# Engineering a minibinder against Alphapapillomavirus regulatory protein E2

The target was regulatory protein E2 from Alphapapillomavirus, possibly a single domain of it.

Target sequence: TTPIVHLKGDANTLKCLRYRFKKHCTLYTAVSSTWHWTGHNVKHKSAIVTLTYDSEWQRDQFLSQVKIPKTITVSTGFMSIGGGTGGGSGGGS

Starting binder sequence: SSDEELKKLLEEVKKEVNEFLKEIEKEYKEKGEEKEIKVKLFVAGPPKGSPNSIVAGMQENVPAKDAEAILNFLEKKFPDYEIEIPEEEEDQ

Predicted complex (target, then binder):
């Protein structure tokens, strides 16, 4: 599995953060473009940026060294690929 | 949720999705098509006061119909979680 962080909040704030993350590029492996909720009753706009890490240690270093505004919700988690060659147990995951 | 709980959840989600994707791929094979559907599966613990979430990001040329079916499947299997997908870009 791959450690990840979701940053949820204002789209403009996230855009600025993605720009600032470049000086910390050794502390993550990838950062997504901004993406949005899909929902029927969502009135406000919430944006999400996702970062991936090589290890939980790298993620922890990133979170300790990078300041994230309090208006941005930080969720930690994990990622894997379902289907295809990426879906195997033990052998391919 | 702890990292261990999230890893366990991811394993459960991945198992269920793999079984469902086999059904979709079987349907394509019956039409004479070889289609391999891949989905990026994310599980995340709550920040303070938020529920756990499951996010499914579609990889490669996944038709909207199949993306919707995967979403509906996840909502039924994991009703206590927020199921999110990346919004398809509508250029305006």
């Amino acid at each position: 599995t791959t450690p990840i962080v979701h940053l949820k909040g204002d789209a403009n704030t996230l855009k600025c953060l993605r720009y600032r993350f470049k000086k910390h590029c050794t502390l993550y492996t990838a950062v997504s473009s901004t993406w949005h909720w899909t929902g029927h009753n969502v009135k406000h706009k919430s944006a999400i940026v996702t970062l991936t890490y090589d290890s939980e240690w790298q993620r922890d270093q990133f979170l300790s060294q990078v300041k994230i505004p309090k208006t941005i919700t930080v969720s930690t988690g994990f990622m894997s690929i379902g289907g295809g060659t990426g879906g195997g147990s033990g052998g391919g995951s | 949720s702890s990292d261990e709980e999230l890893k366990k959840l991811l394993e459960e989600v991945k198992k269920e999705v793999n079984e469902f994707l086999k059904e979709i791929e079987k349907e394509y094979k019956e039409k004479g098509e070889e289609k391999e559907i891949k989905v990026k599966l994310f599980v995340a613990g709550p920040p303070k006061g938020s529920p756990n979430s499951i996010v499914a990001g579609m990889q490669e040329n996944v038709p909207a119909k199949d993306a919707e079916a995967i979403l509906n499947f996840l909502e039924k299997k994991f009703p206590d979680y927020e199921i999110e997908i990346p919004e398809e870009e509508e250029d305006q």

Every structure and binding outcome described here was predicted by computation rather than measured.

## Mutant 1: I85Y

The change I85Y, in the binder's third strand, left predicted binding about the same. Isoleucine had only grazed target H36 and T38. The larger tyrosine rested against T38, but binder E36 lost its hydrogen bond to the backbone of target T85. The added bulk brought no net benefit, and the starting design remained the parent sequence.

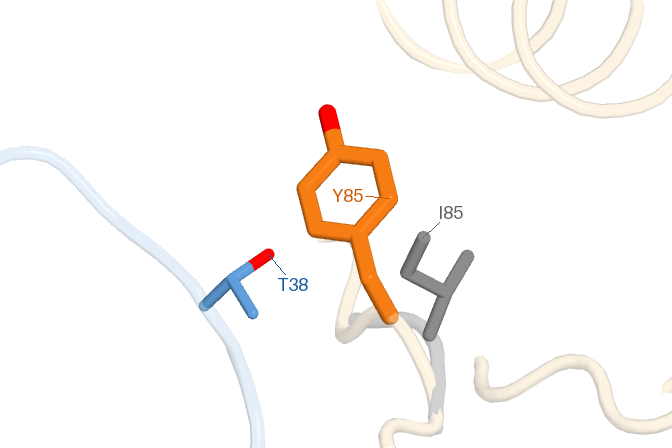
I85Y beside target T38, with the old side chain in gray, the new one in orange and target residues in blue. In every panel, a dashed line is a polar contact in that particular model; the text goes by what most predictions agree on, which may be fewer bonds.

## Mutant 2: L10R and E87T

Together, L10R and E87T gave a far poorer predicted binder. In the binder's first helix, L10 had nestled against target T1, F78, M79 and S80, while E87 in the third strand had paired its backbone with target H36. The mutant could not be placed reliably on the target. Putting a charge into a largely nonpolar patch was a plausible cause, although E87T may have contributed.

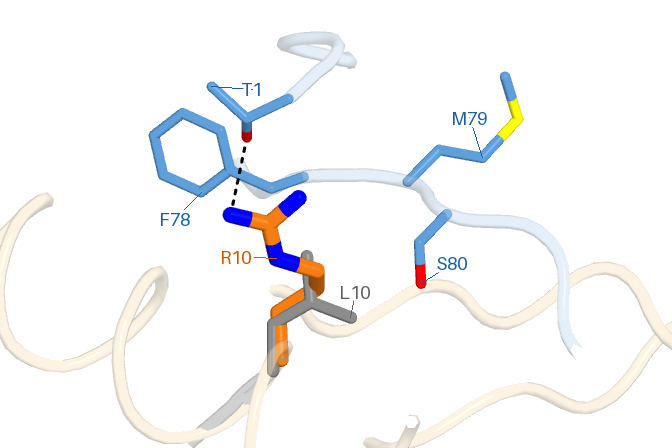
L10R with target T1, F78, M79 and S80.

## Mutant 3: V39G

With V39G, predicted binding became far poorer. V39, in the binder's first strand, had formed a backbone hydrogen bond with target G82, whereas the mutant had no dependable bound arrangement. Glycine can make the same bond, but it is flexible and lacks valine's preference for extended structure, so the change may have loosened the strand.

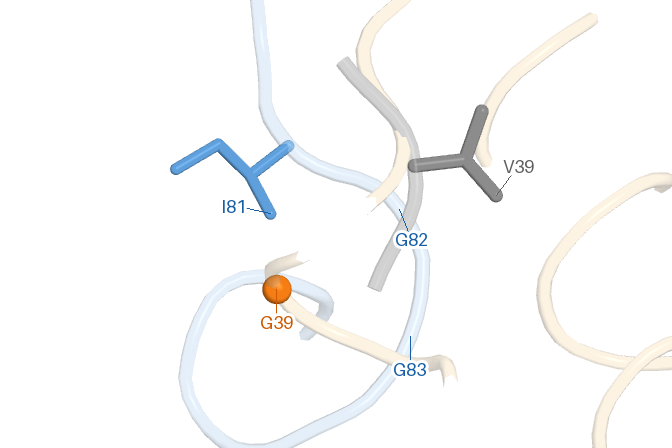
V39G laid onto the parent's pose, near target I81, G82 and G83.

## Mutant 4: I37M

The loop change I37M produced a poorer predicted binder. I37 had made only glancing contact with target G82, G83 and G84, yet the mutant's placement became uncertain. Such light contacts did not explain the loss, though the branched isoleucine may have helped shape the approach to the first strand.

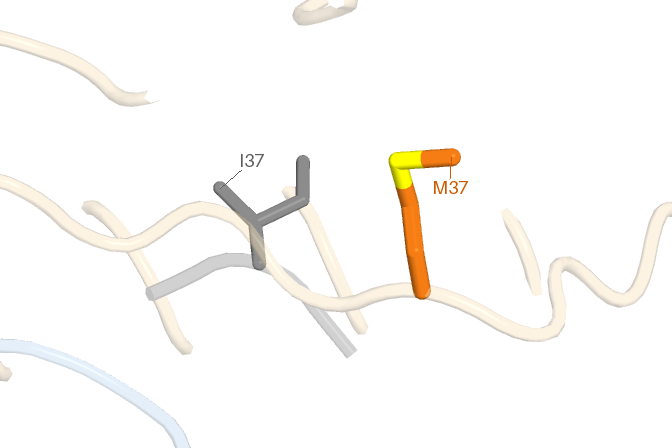
I37M laid onto the parent's pose, with no target residue close enough to be drawn.

## Mutant 5: E87K

Reversing a charge with E87K made neither a better nor a poorer predicted binder. Lysine kept the backbone hydrogen bond to target H36 and the contact with target T38, though it no longer lay against H36. Elsewhere, binder K40 reached target I81, and binder E88 hydrogen-bonded to target S33. Position 87 appeared to work mainly through its backbone. The change was not kept.

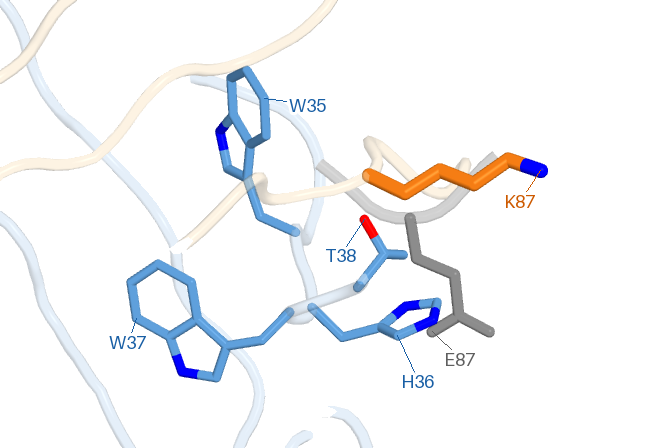
E87K with target W35, H36, W37 and T38.

## Mutant 6: L41Y

The L41Y mutant was a far poorer predicted binder than the parent sequence. The backbone of L41, in the first strand, had paired with target S80, but no trustworthy complex emerged with tyrosine. Its larger ring and polar hydroxyl may not have fitted without displacing the strand.

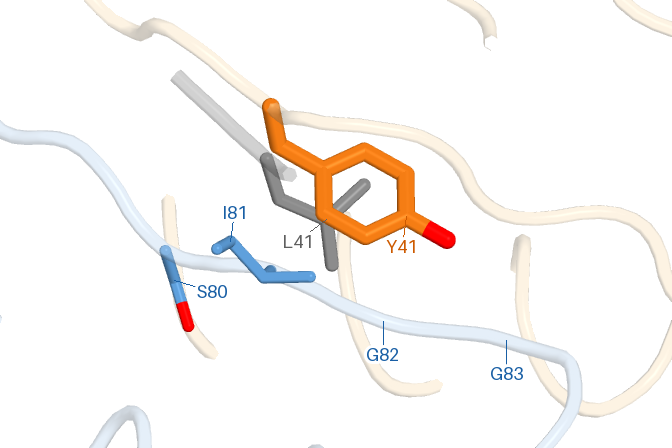
L41Y with target S80, I81, G82 and G83.

## Mutant 7: P86V

A change in the third strand, P86V, yielded a better predicted binder. Proline had touched target W35, whereas valine lay along W35, H36 and W37. Binder V39 also gained contact with target G82, and binder K40 with target W35 and M79, although the bond from binder E36 to target T85 disappeared.

Proline restricts the backbone and often distorts strands, while valine favors them. A more regular strand, with a nonpolar side chain beside the tryptophans, probably accounted for the gain. This mutant became the parent sequence.

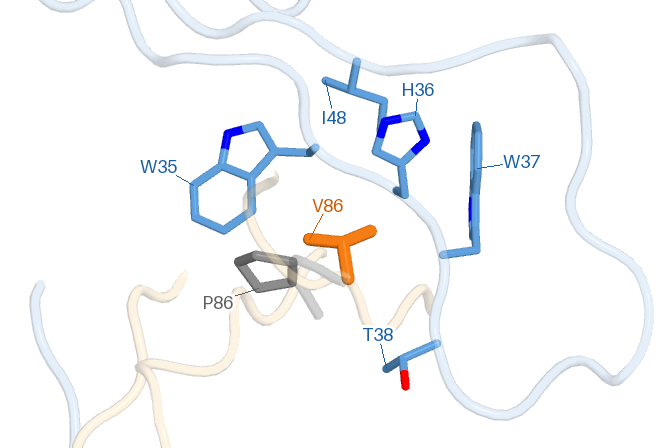
P86V with target W35, H36, W37, T38 and I48.

## Mutant 8: N18Y and I37T

Combining N18Y in the first helix with I37T in the loop made predicted binding poorer. Tyrosine touched target G83 but lacked asparagine's hydrogen bond to its backbone. I37 had paired its backbone with target G84 in this parent, whereas threonine scarcely reached it. Binder K14, K38 and V39 also lost interactions with target S80, G84 and G82, respectively. Either change could have loosened the hold on this glycine-rich stretch.

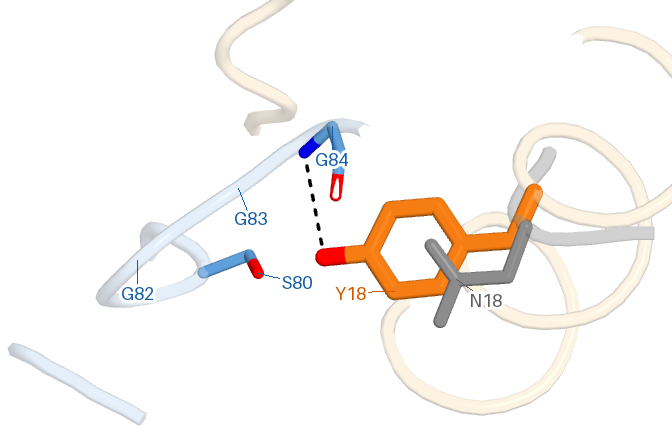
N18Y with target S80, G82, G83 and G84.

## Mutant 9: E89D

Shortening a loop side chain with E89D made little difference to predicted binding. Aspartate preserved the hydrogen bonds to target S33, T34 and H36, which probably explained the tolerance. Packing against T34 was lost, as was a salt bridge from binder D91 to target R18. The parent sequence was retained.

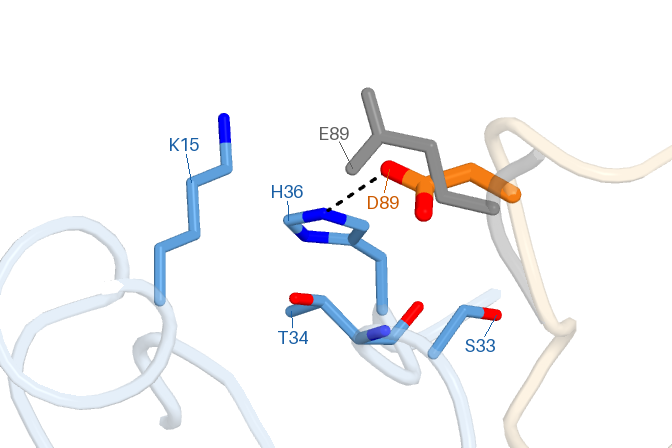
E89D with target K15, S33, T34 and H36.

## Mutant 10: L10W and E88S

The pair L10W and E88S resulted in a far poorer predicted binder, whose position on the target was unresolved. Tryptophan may have been too large for leucine's site beside target F78 and M79. Equally, serine may have been too short to replace binder E88, which had hydrogen-bonded to target S33 and leaned against target W35.

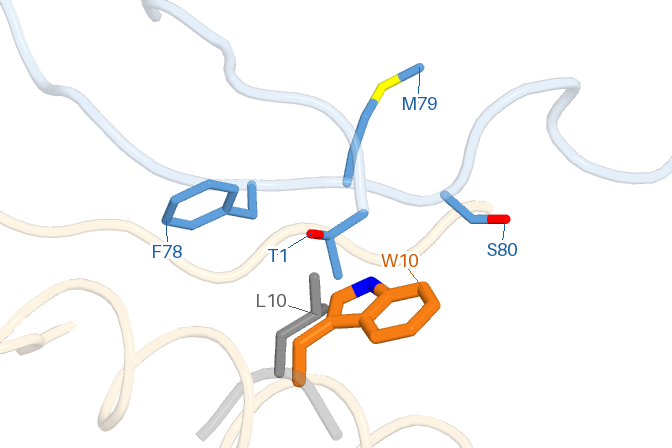
L10W with target T1, F78, M79 and S80.

## Mutant 11: I37F and E88L

When I37F accompanied E88L, predicted binding was far poorer, and the complex could not be modelled with confidence. Leucine cannot reproduce glutamate's side-chain hydrogen bonding to target S33, while phenylalanine might have disturbed the binder loop that paired with target G84. The two effects could not be separated.

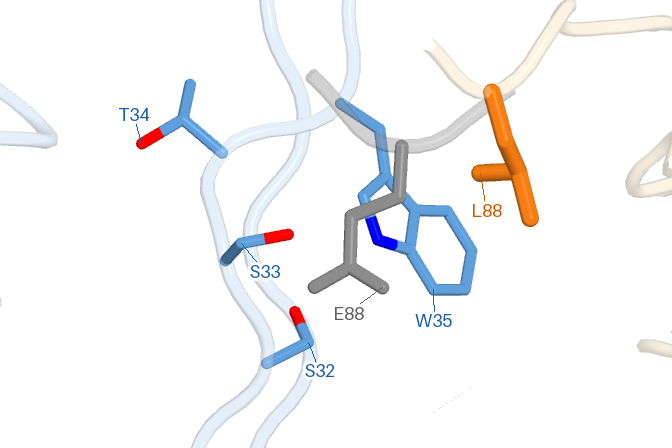
E88L with target S32, S33, T34 and W35.

## Mutant 12: V43K and E87Y

Introducing V43K in the first strand and E87Y in the third gave a far poorer predicted binder. Both positions kept their backbone hydrogen bonds, to target F78 and H36 respectively. The losses lay in the binder's first helix, where D3 gave up its salt bridge to target R59, and L10 and K14 parted from target S80, despite new helix contacts with target T1 and I81. Lysine at position 43 may have unsettled the helix, but neither change was tested alone.

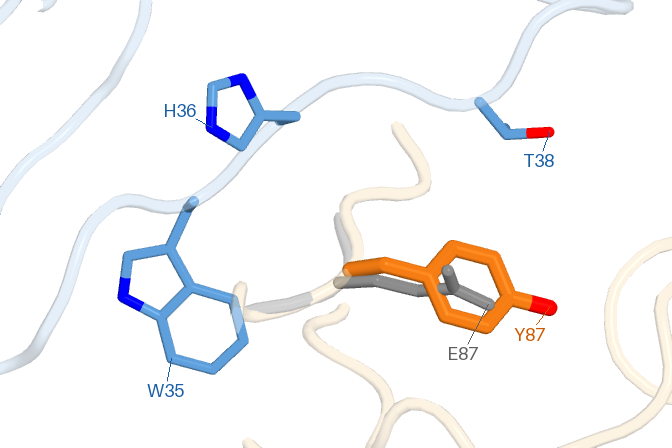
E87Y with target W35, H36 and T38.

## Mutant 13: L10F and L21I

Two changes in the first helix, L10F and L21I, led to poorer predicted binding. Phenylalanine retained contact with target T1, M79 and S80 but lost F78, and isoleucine did not maintain leucine's faint contact with target G82 and G83. Binder residues 37 to 39 also lost interactions with target G82 and G84, though binder V55 gained target H6. Both changes preserved nonpolar character, suggesting that shape mattered.

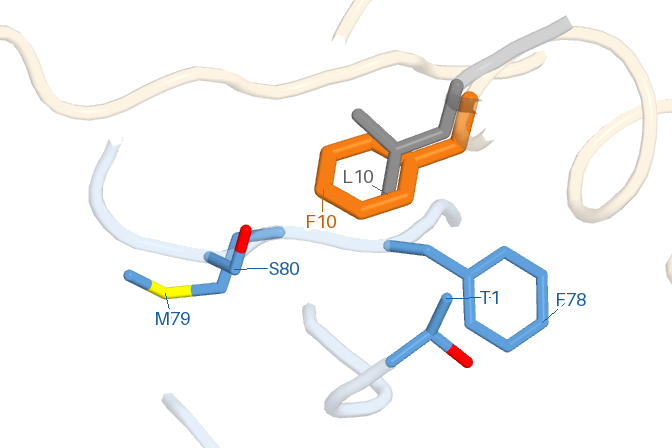
L10F with target T1, F78, M79 and S80.

## Mutant 14: A44T and E87K

The mutant carrying A44T and E87K was a better predicted binder. In the first strand, alanine had only skimmed the target, whereas threonine fitted against target H6, S75 and T76. K87 kept the backbone bond to target H36 but lost contact with T38. Binder E36 regained its bond to target T85 and binder V55 met target H6, while binder D91 lost its salt bridge to target R18.

Threonine suits strands and could fill space beside these polar residues. Because E87K alone had been neutral, A44T was the likelier source of the gain, although that earlier test preceded P86V. Both changes entered the parent sequence.

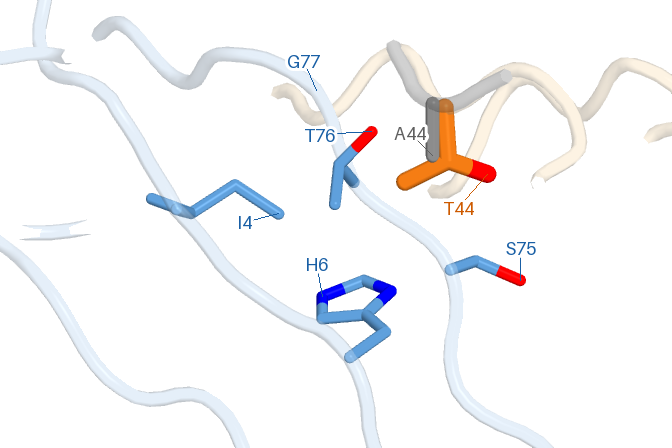
A44T with target I4, H6, S75, T76 and G77.

## Mutant 15: D3S

Predicted binding held roughly steady with D3S, in the first helix. Aspartate had formed a salt bridge with target R59 while lying near the like-charged target E56. Serine instead hydrogen-bonded to E56 and still touched target F78. Binder I83 and D91 gained polar contacts with target N41 and R18. Removing an attraction and a repulsion together may have balanced out, and the change was not adopted.

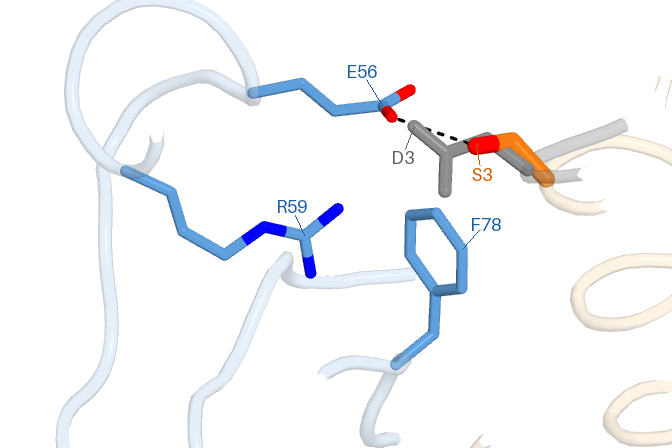
D3S with target E56, R59 and F78.

## Mutant 16: D3S and I85V

Pairing D3S with I85V gave a comparable predicted binder. Serine again bonded to target E56, and valine, branched like isoleucine, preserved both backbone pairing and packing with target T38. Binder K40 and L41 lost contact with target I81 and G82 at no evident cost. The parent sequence stayed in place.

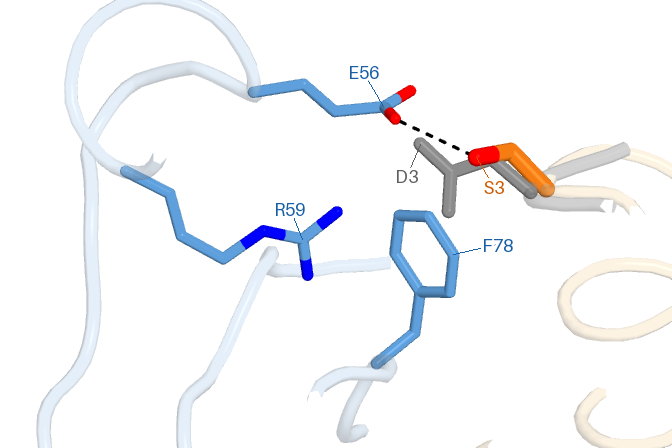
D3S in the double mutant, with target E56, R59 and F78.

## Mutant 17: I85A

Trimming a side chain with I85A left predicted binding essentially unchanged. Alanine no longer rested against target T38 but kept the backbone hydrogen bond to it. Binder E36 lost its bond to target T85, and binder V39 its packing against target G82. As with tyrosine and valine, side-chain size seemed unimportant here, and the change was not carried forward.

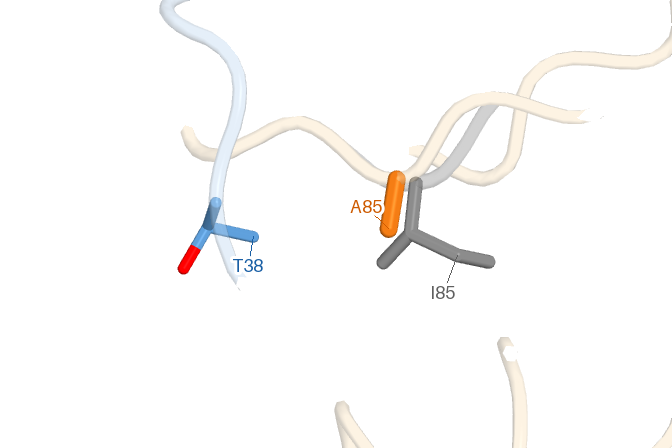
I85A beside target T38.

## The final design and what the target favors

Mutant 14 was the best design overall. Carrying A44T, P86V and E87K, it was a far better predicted binder than the starting sequence, with a confidently modelled interface.

Final binder sequence: SSDEELKKLLEEVKKEVNEFLKEIEKEYKEKGEEKEIKVKLFVTGPPKGSPNSIVAGMQENVPAKDAEAILNFLEKKFPDYEIEIVKEEEDQ

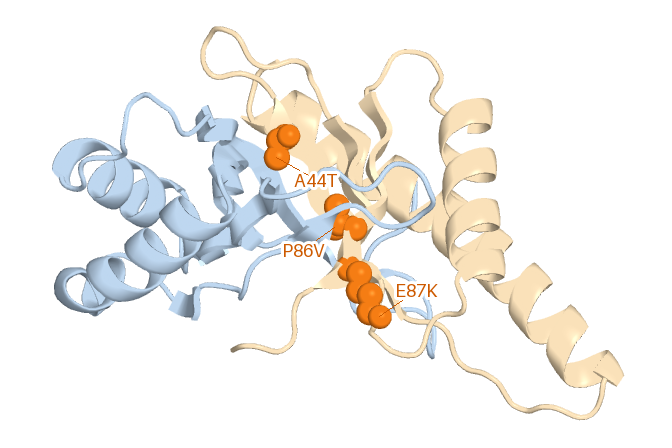
The final complex, with the target in pale blue, the binder in pale orange and side chains that differ from the start as orange spheres.

The predictions favored a binder that paired backbones with two stretches of the target. Binder residues 37 to 45 followed target T76 to G84, while binder residues 85 to 89 followed target S33 to T38. Branched, strand-forming side chains suited these segments: valine at 86 beside the target tryptophans, and probably threonine at 44 beside target H6. Binder L10 and F42 supplied nonpolar contacts around target M79, while binder K7, E84 and E89 formed salt bridges with target E56, K8 and K15.

Binder position 85 tolerated varied side chains, and positions 3, 87 and 89 accepted serine, lysine and aspartate, respectively. The predictions argued against methionine at 37, glycine at 39 and tyrosine at 41. Less certainly, because the evidence came from paired changes, they favored keeping leucine at 10 over charged or aromatic residues, a compact nonpolar residue at 43, and the hydrogen-bonding N18 and E88.